The target is a bacterial ester cyclase.

Target sequence: MTTTLETSQAALGTAIDRWNAGDLEGYLRIYDADVLVHGFGPEPLDKAGVRAFYEALTAAFPGSRIELHDTFGSGDRIVSRFTLSGTHDGEFMGVPATGNPIAMNGITILRMRDGVCLERWTSTDLLSVLVQIGAMPAPA

Starting antibody Fv, with each chain numbered sequentially: VH: QVQLVQSGAEVKKPGASVKVSCKAFGYPFWLGAIHWVRQAPGQGLEWVGWILVFFEYINYAQKFQGRVTMTRDTSISTAYMELSRLRSDDTAVYYCARSGPGQAGFAIWGQGTMVTVSS VL: DIQMTQSPSSVSASVGDRVTIACRASESIDKRLNWYQQRPGKAPQLLIYAADNLESGVPSRFSGSGSGTDFTLTINSLQPEDFATYYCQQRENLPTTFGGGTKLEIK

Predicted structure:
């Protein structure tokens, strides 16, 4: 018997495997058609916005990989601490390619049903990436 | 459709200020930067500065430091450029622009805002 | 600041001609060079990014080449719509800077 938590963890693992294989469309299948993703910007992203964001990431950091460090949950929620690593080989958030390595760390909560993400809250350290690619000075 | 739409033409006297708006459509506004570029009549293109929308992180060309302010309002997907202490040689068309996905060329431009400074 | 020098400042040519426009940077900019076309009364339009990549929707008669400090834009078999002003732009350093422009006129 597979628990709700086990199903959610497997779905996340599958989505990450697809990302790491270069399959953006396959990664995006974890998201419900009416998904809301909070925390990347001042407004939540719908599925079209999530696609636009991840298209920008894949263009800026081709061949990037995601590693999950901690994944746990309770009920219909899973939490994961992750790193996206890659090389700044395309324009990102207005900054031309630098060739610099990057590591983008984050913590995210996914509300899941039957292996599908209905809503997500992320704290993803975009500021650190801008520092790593030389667009902003390191915080004092 | 990705688009930048600017406010209308302005006529100002020397010493005044002007604030030009640039409204973005068709993409998450905070995902990128807005550049400002001006062009005096019969002249070439001159970069004024940029704003990284998400953090409101700004760089101005040294020539404009102290006279230009770039801001944005993410709730209405709009960037602003305000130029103070206007002089006759600030007469120009002011453009906002942004890069295309994954590349640094300015693929999207606003239609331009003519600012005329005359006594 | 990186200075961008375009030559010639103007050129007269006929429909069907091949035209080459040069752009020189005051220091190496690798391939971080863009080309724009501007028709009178219109905003600039991106033609070429990263020295030699054609922007989507731009006709194949346009091409770019170069690396380091010396770059060219080539227009093969000019069409009536190609009579415009052309600008290069470096994106290596802030401030991003443009060449002085090359006006392409009908002969």
């Amino acid at each position: 018997m597979t628990t709700t938590l086990e199903t959610s963890q497997a779905a996340l693992g599958t989505a990450i495997d697809r990302w790491n294989a270069g399959d953006l469309e396959g990664y995006l299948r974890i998201y419900d058609a009416d998904v809301l993703v909070h925390g990347f910007g001042p407004e939540p992203l719908d599925k079209a916005g999530v696609r636009a964001f991840y298209e920008a990431l894949t263009a800026a950091f081709p061949g990037s990989r995601i590693e999950l460090h901690d994944t746990f949950g309770s009920g219909d929620r899973i939490v994961s601490r992750f790193t996206l690593s890659g090389t700044h080989d395309g324009e990102f958030m207005g900054v031309p390619a630098t060739g610099n390595p990057i590591a983008m760390n984050g913590i995210t909560i996914l509300r899941m049903r039957d292996g599908v993400c209905l809503e997500r809250w992320t704290s993803t350290d975009l500021l650190s990436v801008l520092v790593q690619i030389g667009a902003m000075p390191a915080p004092a | 459709q990705v688009q930048l739409v600017q406010s209308g033409a302005e006529v100002k006297k020397p010493g005044a200020s002007v604030k030009v708006s640039c409204k973005a459509f068709g993409y998450p506004f905070w995902l990128g930067a807005i550049h400002w570029v001006r062009q005096a009549p019969g002249q070439g293109l001159e970069w004024v500065g940029w704003i990284l929308v998400f953090f409101e992180y700004i760089n101005y060309a040294q020539k404009f430091q102290g006279r230009v302010t770039m801001t944005r309002d993410t709730s209405i997907s709009t960037a602003y450029m305000e130029l103070s202490r206007l002089r006759s040689d600030d007469t120009a068309v002011y453009y906002c622009a942004r890069s295309g996905p994954g590349q640094a060329g300015f693929a999207i431009w606003g239609q331009g805002t003519m600012v005329t400074v005359s006594s | 600041d990186i200075q961008m020098t375009q030559s010639p400042s103007s050129v007269s040519a006929s429909v069907g001609d091949r035209v080459t426009i040069a752009c020189r940077a005051s220091e190496s900019i690798d391939k971080r060079l863009n080309w724009y076309q501007q028709r009178p009364g219109k905003a600039p339009q991106l033609l070429i990014y990263a020295a030699d990549n054609l922007e989507s929707g731009v006709p194949s008669r346009f091409s770019g080449s170069g690396s380091g400090t010396d770059f060219t834009l080539t227009i093969n078999s000019l069409q009536p719509e190609d009579f415009a002003t052309y600008y290069c732009q470096q994106r290596e350093n802030l401030p991003t800077t443009f060449g002085g422009g090359t006006k392409l006129e009908i002969k």

All structures and binding outcomes here are computed predictions, not measurements.

In trial 1, the predicted outcome for heavy Trp30→Lys with heavy Phe54→Met, compared with the starting design, is a loss of binding. The substitutions remove aromatic rings from CDR-H1 and CDR-H2. Neither design can be placed reliably on the target, so contacts cannot explain the result. The starting design remains the incumbent, the best design so far.

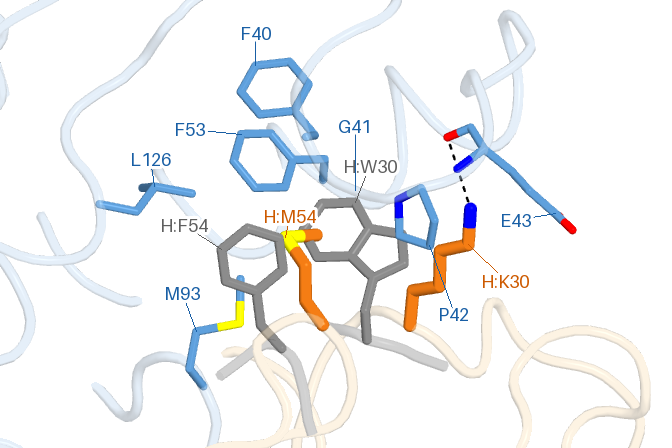
Heavy Trp30→Lys and Phe54→Met are shown with target Phe40, Pro42, Phe53 and Met93, with old side chains in gray, new ones in orange and target residues in blue. Throughout, dashed lines are the polar contacts of just the one model drawn; the description keeps to bonds found in a majority of the models.

In trial 2, heavy Trp30→Gln with heavy Gly100→Tyr is predicted to disfavor binding. How the antibody sits is still uncertain. Both variants so far give up heavy Trp30 for a polar residue, which hints that its large ring is useful, but neither tests that change alone. The incumbent stays.

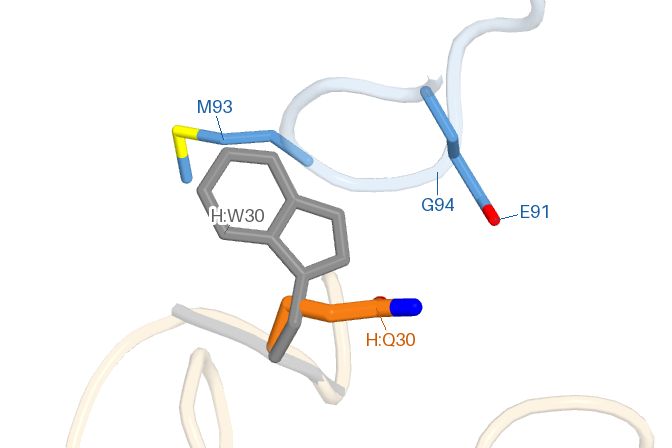
Heavy Trp30→Gln is shown with target Glu91, Met93 and Gly94, with the old binder laid onto the new pose.

In trial 3, heavy Leu52→Ile with heavy Ser99→Ala is expected to improve binding. The antibody now takes a well-defined position. Heavy Ile52 in CDR-H2 lightly contacts target Met93, Val95 and Leu130, a hydrophobic group that suits its branched side chain, while heavy Ala99 in CDR-H3 rests against target Glu91. There are no dependable earlier contacts to compare, and either substitution could be responsible. Both are carried forward.

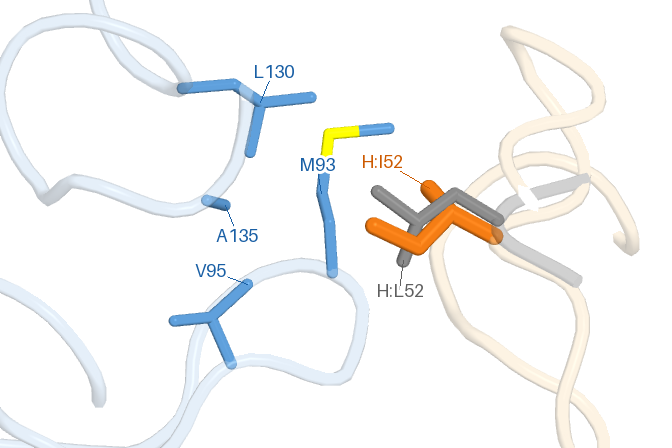
Heavy Leu52→Ile is shown with target Met93, Val95, Leu130 and Ala135.

In trial 4, the computed outcome for heavy Tyr57→Gly with heavy Gly102→Tyr is a large loss against the incumbent. Heavy Tyr57 had lain against target Met136, and heavy Gly102 had made a backbone-to-backbone hydrogen bond with target Glu91. The variant has no reliable placement. Removing the ring probably costs hydrophobic packing, and replacing glycine may disturb the loop shape that allows the hydrogen bond. Neither substitution is kept.

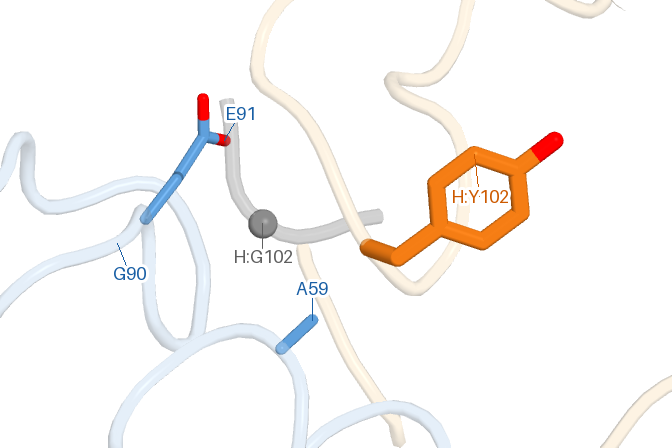
Heavy Gly102→Tyr is shown with target Ala59, Gly90 and Glu91.

In trial 5, heavy Gln103→His in CDR-H3 has a roughly neutral influence on predicted binding. Both residues only graze target Glu91, so exchanging these polar side chains seems to alter little at the interface. The incumbent keeps its glutamine.

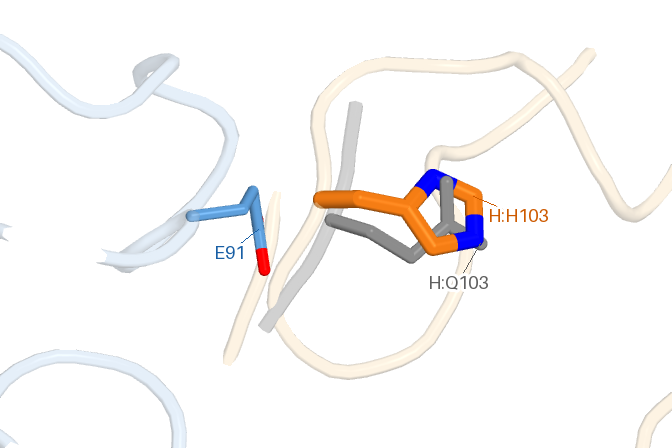
Heavy Gln103→His is shown with target Glu91.

In trial 6, heavy Phe54→Glu with heavy Gly102→Ala is expected to weaken binding. Heavy Phe54 had covered target Gly41, Pro42 and Met93, a largely nonpolar surface with little to offer a carboxylate. Alanine at heavy 102 restricts a backbone that had hydrogen-bonded to target Glu91. Either could matter, but the variant's position is too uncertain to show new contacts. Both substitutions are dropped.

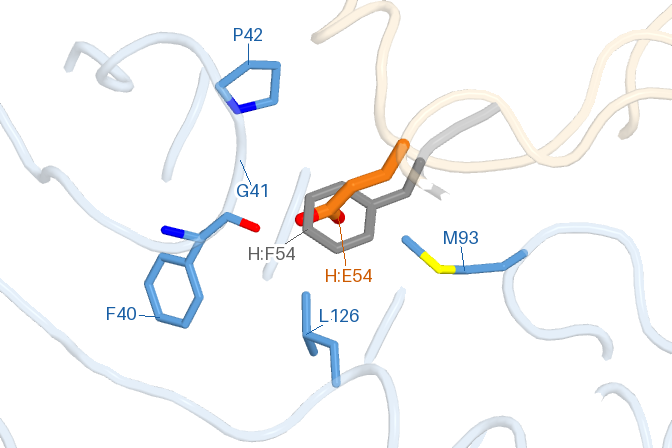
Heavy Phe54→Glu is shown with target Phe40, Gly41, Pro42, Met93 and Leu126.

In trial 7, the predicted outcome for light Arg91→Tyr is a large gain over the incumbent. The arginine in CDR-L3 had only brushed target Gly94 and Pro96, whereas the tyrosine packs against that proline. Aromatic rings pair well with proline rings, which plausibly explains the benefit.

The heavy chain's contacts shift too. Heavy Ala33 and Trp50 gain packing with target Gly94 and Val95, respectively, while heavy Phe54 and Thr74 lose it with target Pro42, and heavy Phe55 with target Met136. Light Tyr91 joins the incumbent.

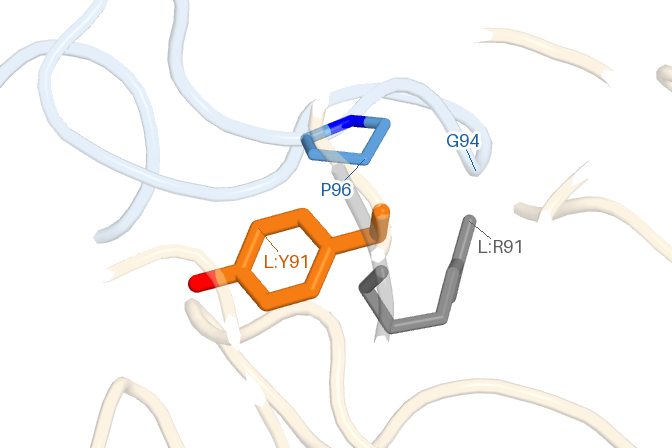
Light Arg91→Tyr is shown with target Gly94 and Pro96.

In trial 8, light Arg32→Trp in CDR-L1 strongly disfavors binding in the prediction. The arginine had made glancing contact with target Ala97 and Thr98. The tryptophan finds no consistent partner, and heavy Ala33 loses its packing with target Gly94. A flexible, charged side chain may suit this spot better than a rigid ring, though such modest contact changes do not fully explain so large a loss. Light Arg32 stays.

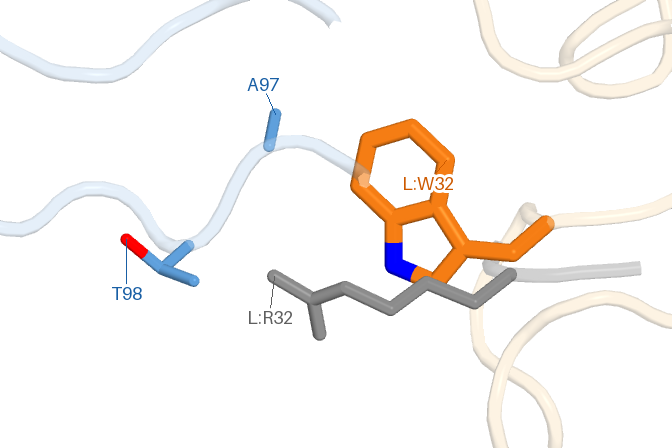
Light Arg32→Trp is shown with target Ala97 and Thr98.

In trial 9, heavy Pro28→Ile with heavy Gly100→Lys is expected to improve binding greatly. The proline had scarcely reached target Ala52, while the isoleucine fits against both Ala52 and Phe53, nonpolar residues of a target helix. Heavy Lys100, like the glycine before it, only skims target Glu91. Their charges are complementary, but no salt bridge appears.

Heavy Phe54, Phe55 and Tyr57 gain packing with target Pro42, Met93 and Pro137, respectively, while heavy Trp30, Trp50 and Ala104 lose it with target Leu45, Val95 and Pro96. The helix contact is a plausible contributor, but the two substitutions are not tested separately. Both enter the incumbent.

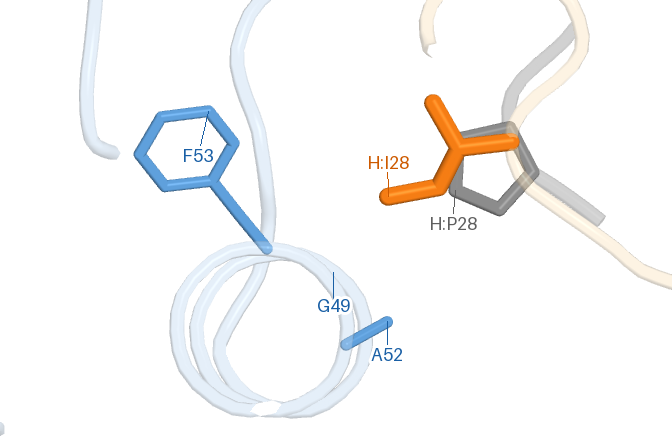
Heavy Pro28→Ile is shown with target Gly49, Ala52 and Phe53.

In trial 10, the modelled outcome for heavy Leu31→Phe with heavy Lys100→Pro is a large loss. The phenylalanine keeps the leucine's contacts with target Phe53 and Ala56 and adds target Phe92 and Met93, but heavy Trp30 loses its packing with that methionine. Heavy 100 stays in marginal contact with target Glu91. The bigger ring may crowd its neighbor, and proline both removes a positive charge and constrains CDR-H3. Despite the added contacts, the incumbent stands.

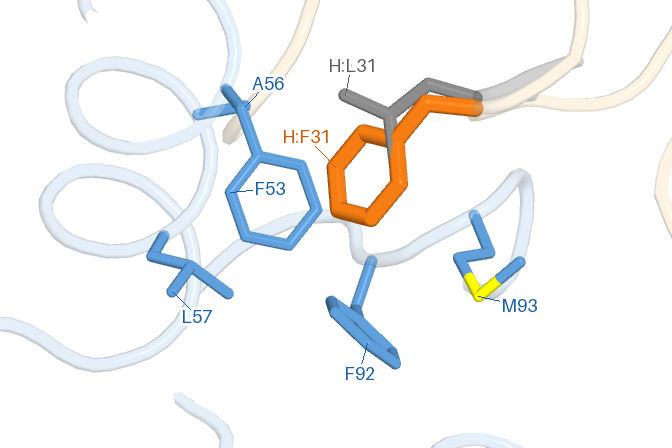
Heavy Leu31→Phe is shown with target Phe53, Ala56, Phe92 and Met93.

In trial 11, heavy Tyr57→Asn in CDR-H2 is predicted to disfavor binding. Packing against target Met136 and Pro137 gives way to a hydrogen bond with the backbone of target Ala135. Heavy Ile52, Phe54 and Phe55 also lose their respective packing with target Leu130, Pro42 and Met93. The hydrogen bond apparently cannot make up for a ring that covers nonpolar surface and may help seat the whole loop. Heavy Tyr57 is retained.

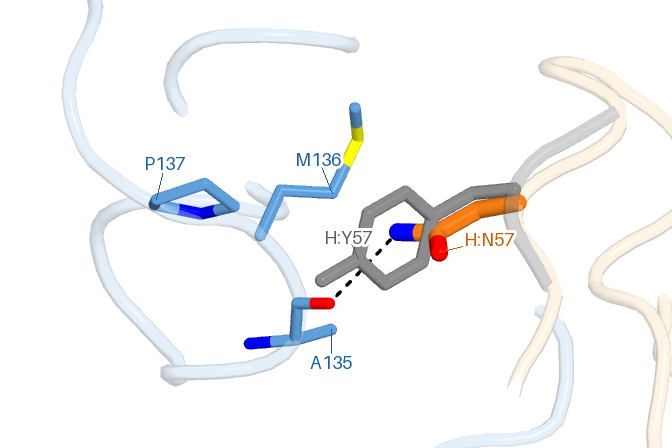
Heavy Tyr57→Asn is shown with target Ala135, Met136 and Pro137.

In trial 12, heavy Gly32→Arg with heavy Lys100→Glu is expected to weaken binding. The glycine had lightly touched target Met93 and Gly94, and the arginine forms a salt bridge with target Glu91. However, heavy Gly102 loses its backbone-to-backbone hydrogen bond to that same glutamate. Heavy Glu100 grazes it as the lysine did, now with a like charge.

Heavy Trp50 and Ala104 regain packing with target Val95 and Pro96, while heavy Ala33 and Phe55 lose it with target Gly94 and Met93. Bulk at heavy 32 or repulsion at heavy 100 may outweigh the salt bridge. Neither substitution is kept.

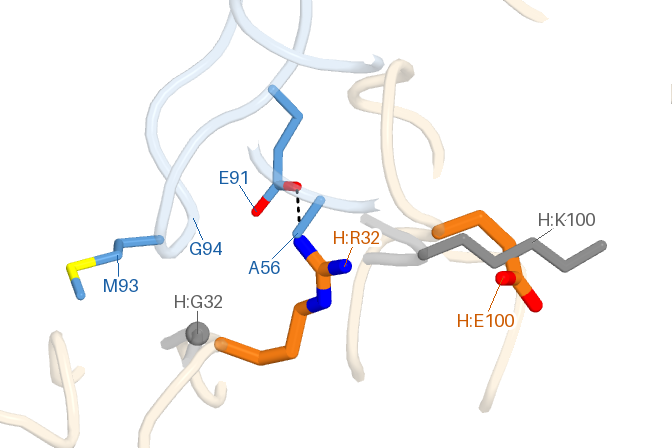
Heavy Gly32→Arg and Lys100→Glu are shown with target Ala56, Glu91, Met93 and Gly94.

In trial 13, the predicted outcome for heavy Leu31→Met with heavy Lys100→Pro is a loss against the incumbent. Methionine keeps the leucine's packing with target Phe53 but not with Ala56, and the proline, like the lysine, hardly reaches target Glu91. Trial 10 shares this proline and fares worse, suggesting that in its presence heavy 31 tolerates a flexible chain better than a ring. The proline's own effect remains unknown. The incumbent is unchanged.

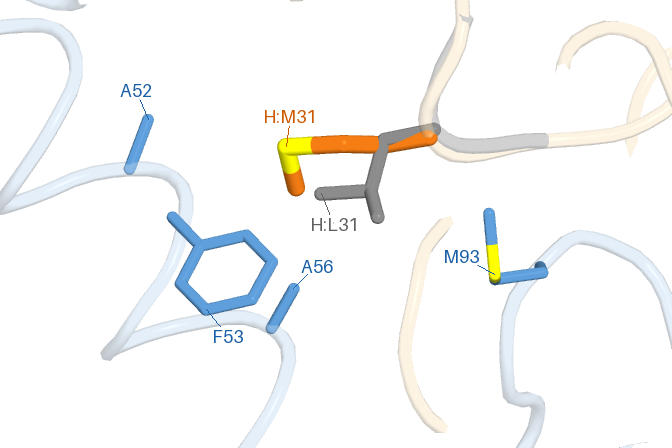
Heavy Leu31→Met is shown with target Ala52, Phe53, Ala56 and Met93.

In trial 14, heavy Phe54→Leu in CDR-H2 is predicted to favor binding. Leucine keeps the contact with target Met93 and gives up target Gly41 and Pro42. Heavy Trp30 trades packing with target Met93 for Leu45, and heavy Ala33 loses its packing with target Gly94. A smaller side chain that is still hydrophobic may leave the tryptophan more room to settle. The substitution is kept.

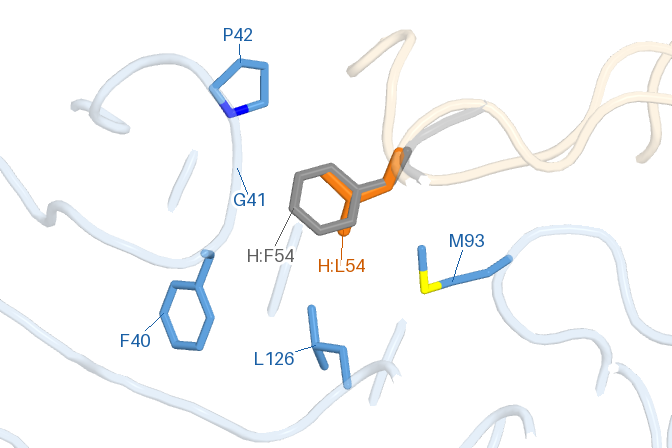
Heavy Phe54→Leu is shown with target Phe40, Gly41, Pro42, Met93 and Leu126.

The best design overall is that of trial 14, predicted to bind far better than the start and with a confidently modelled interface. It carries heavy Pro28→Ile, Leu52→Ile, Phe54→Leu, Ser99→Ala and Gly100→Lys, together with light Arg91→Tyr.

Final sequence: VH: QVQLVQSGAEVKKPGASVKVSCKAFGYIFWLGAIHWVRQAPGQGLEWVGWIIVLFEYINYAQKFQGRVTMTRDTSISTAYMELSRLRSDDTAVYYCARAKPGQAGFAIWGQGTMVTVSS VL: DIQMTQSPSSVSASVGDRVTIACRASESIDKRLNWYQQRPGKAPQLLIYAADNLESGVPSRFSGSGSGTDFTLTINSLQPEDFATYYCQQYENLPTTFGGGTKLEIK

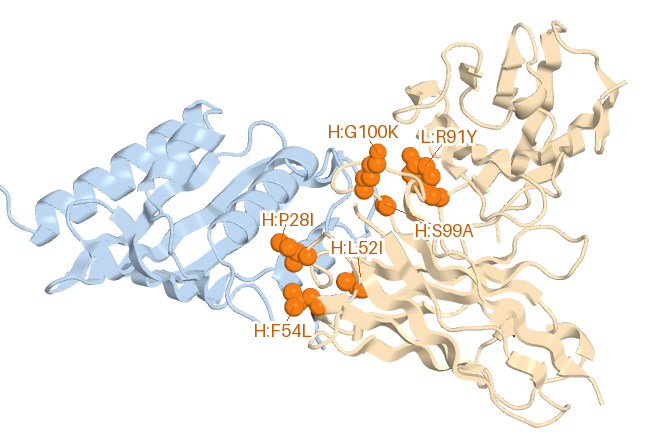
The final complex is shown with the target in pale blue, the binder in pale orange and the side chains that differ from the start as orange spheres.

Against this target, the predictions favor a mostly hydrophobic interface led by the heavy chain. In CDR-H1, aliphatic heavy Ile28 and Leu31 meet the target helix at Gly49, Ala52, Phe53 and Ala56, while the broad ring of heavy Trp30 covers target Phe40, Gly41, Pro42, Leu45 and Phe53. In CDR-H2, heavy Ile52, Leu54 and Phe55 share the patch formed by target Met93, Leu126, Leu127 and Leu130. Single substitutions support leucine over phenylalanine at heavy 54, tyrosine at heavy 57 against target Met136 and Pro137, and tyrosine at light 91 against target Pro96. The main polar anchor is the backbone of heavy Gly102, hydrogen-bonded to target Glu91.

The predictions disfavor asparagine at heavy 57 and tryptophan at light 32. On the weaker evidence of paired substitutions, they also disfavor polar residues at heavy 30, phenylalanine or methionine at heavy 31, arginine at heavy 32, glutamate at heavy 54, proline or glutamate at heavy 100, and replacing heavy Gly102. They favor preserving the existing packing and backbone anchor over adding a hydrogen bond or salt bridge at their expense.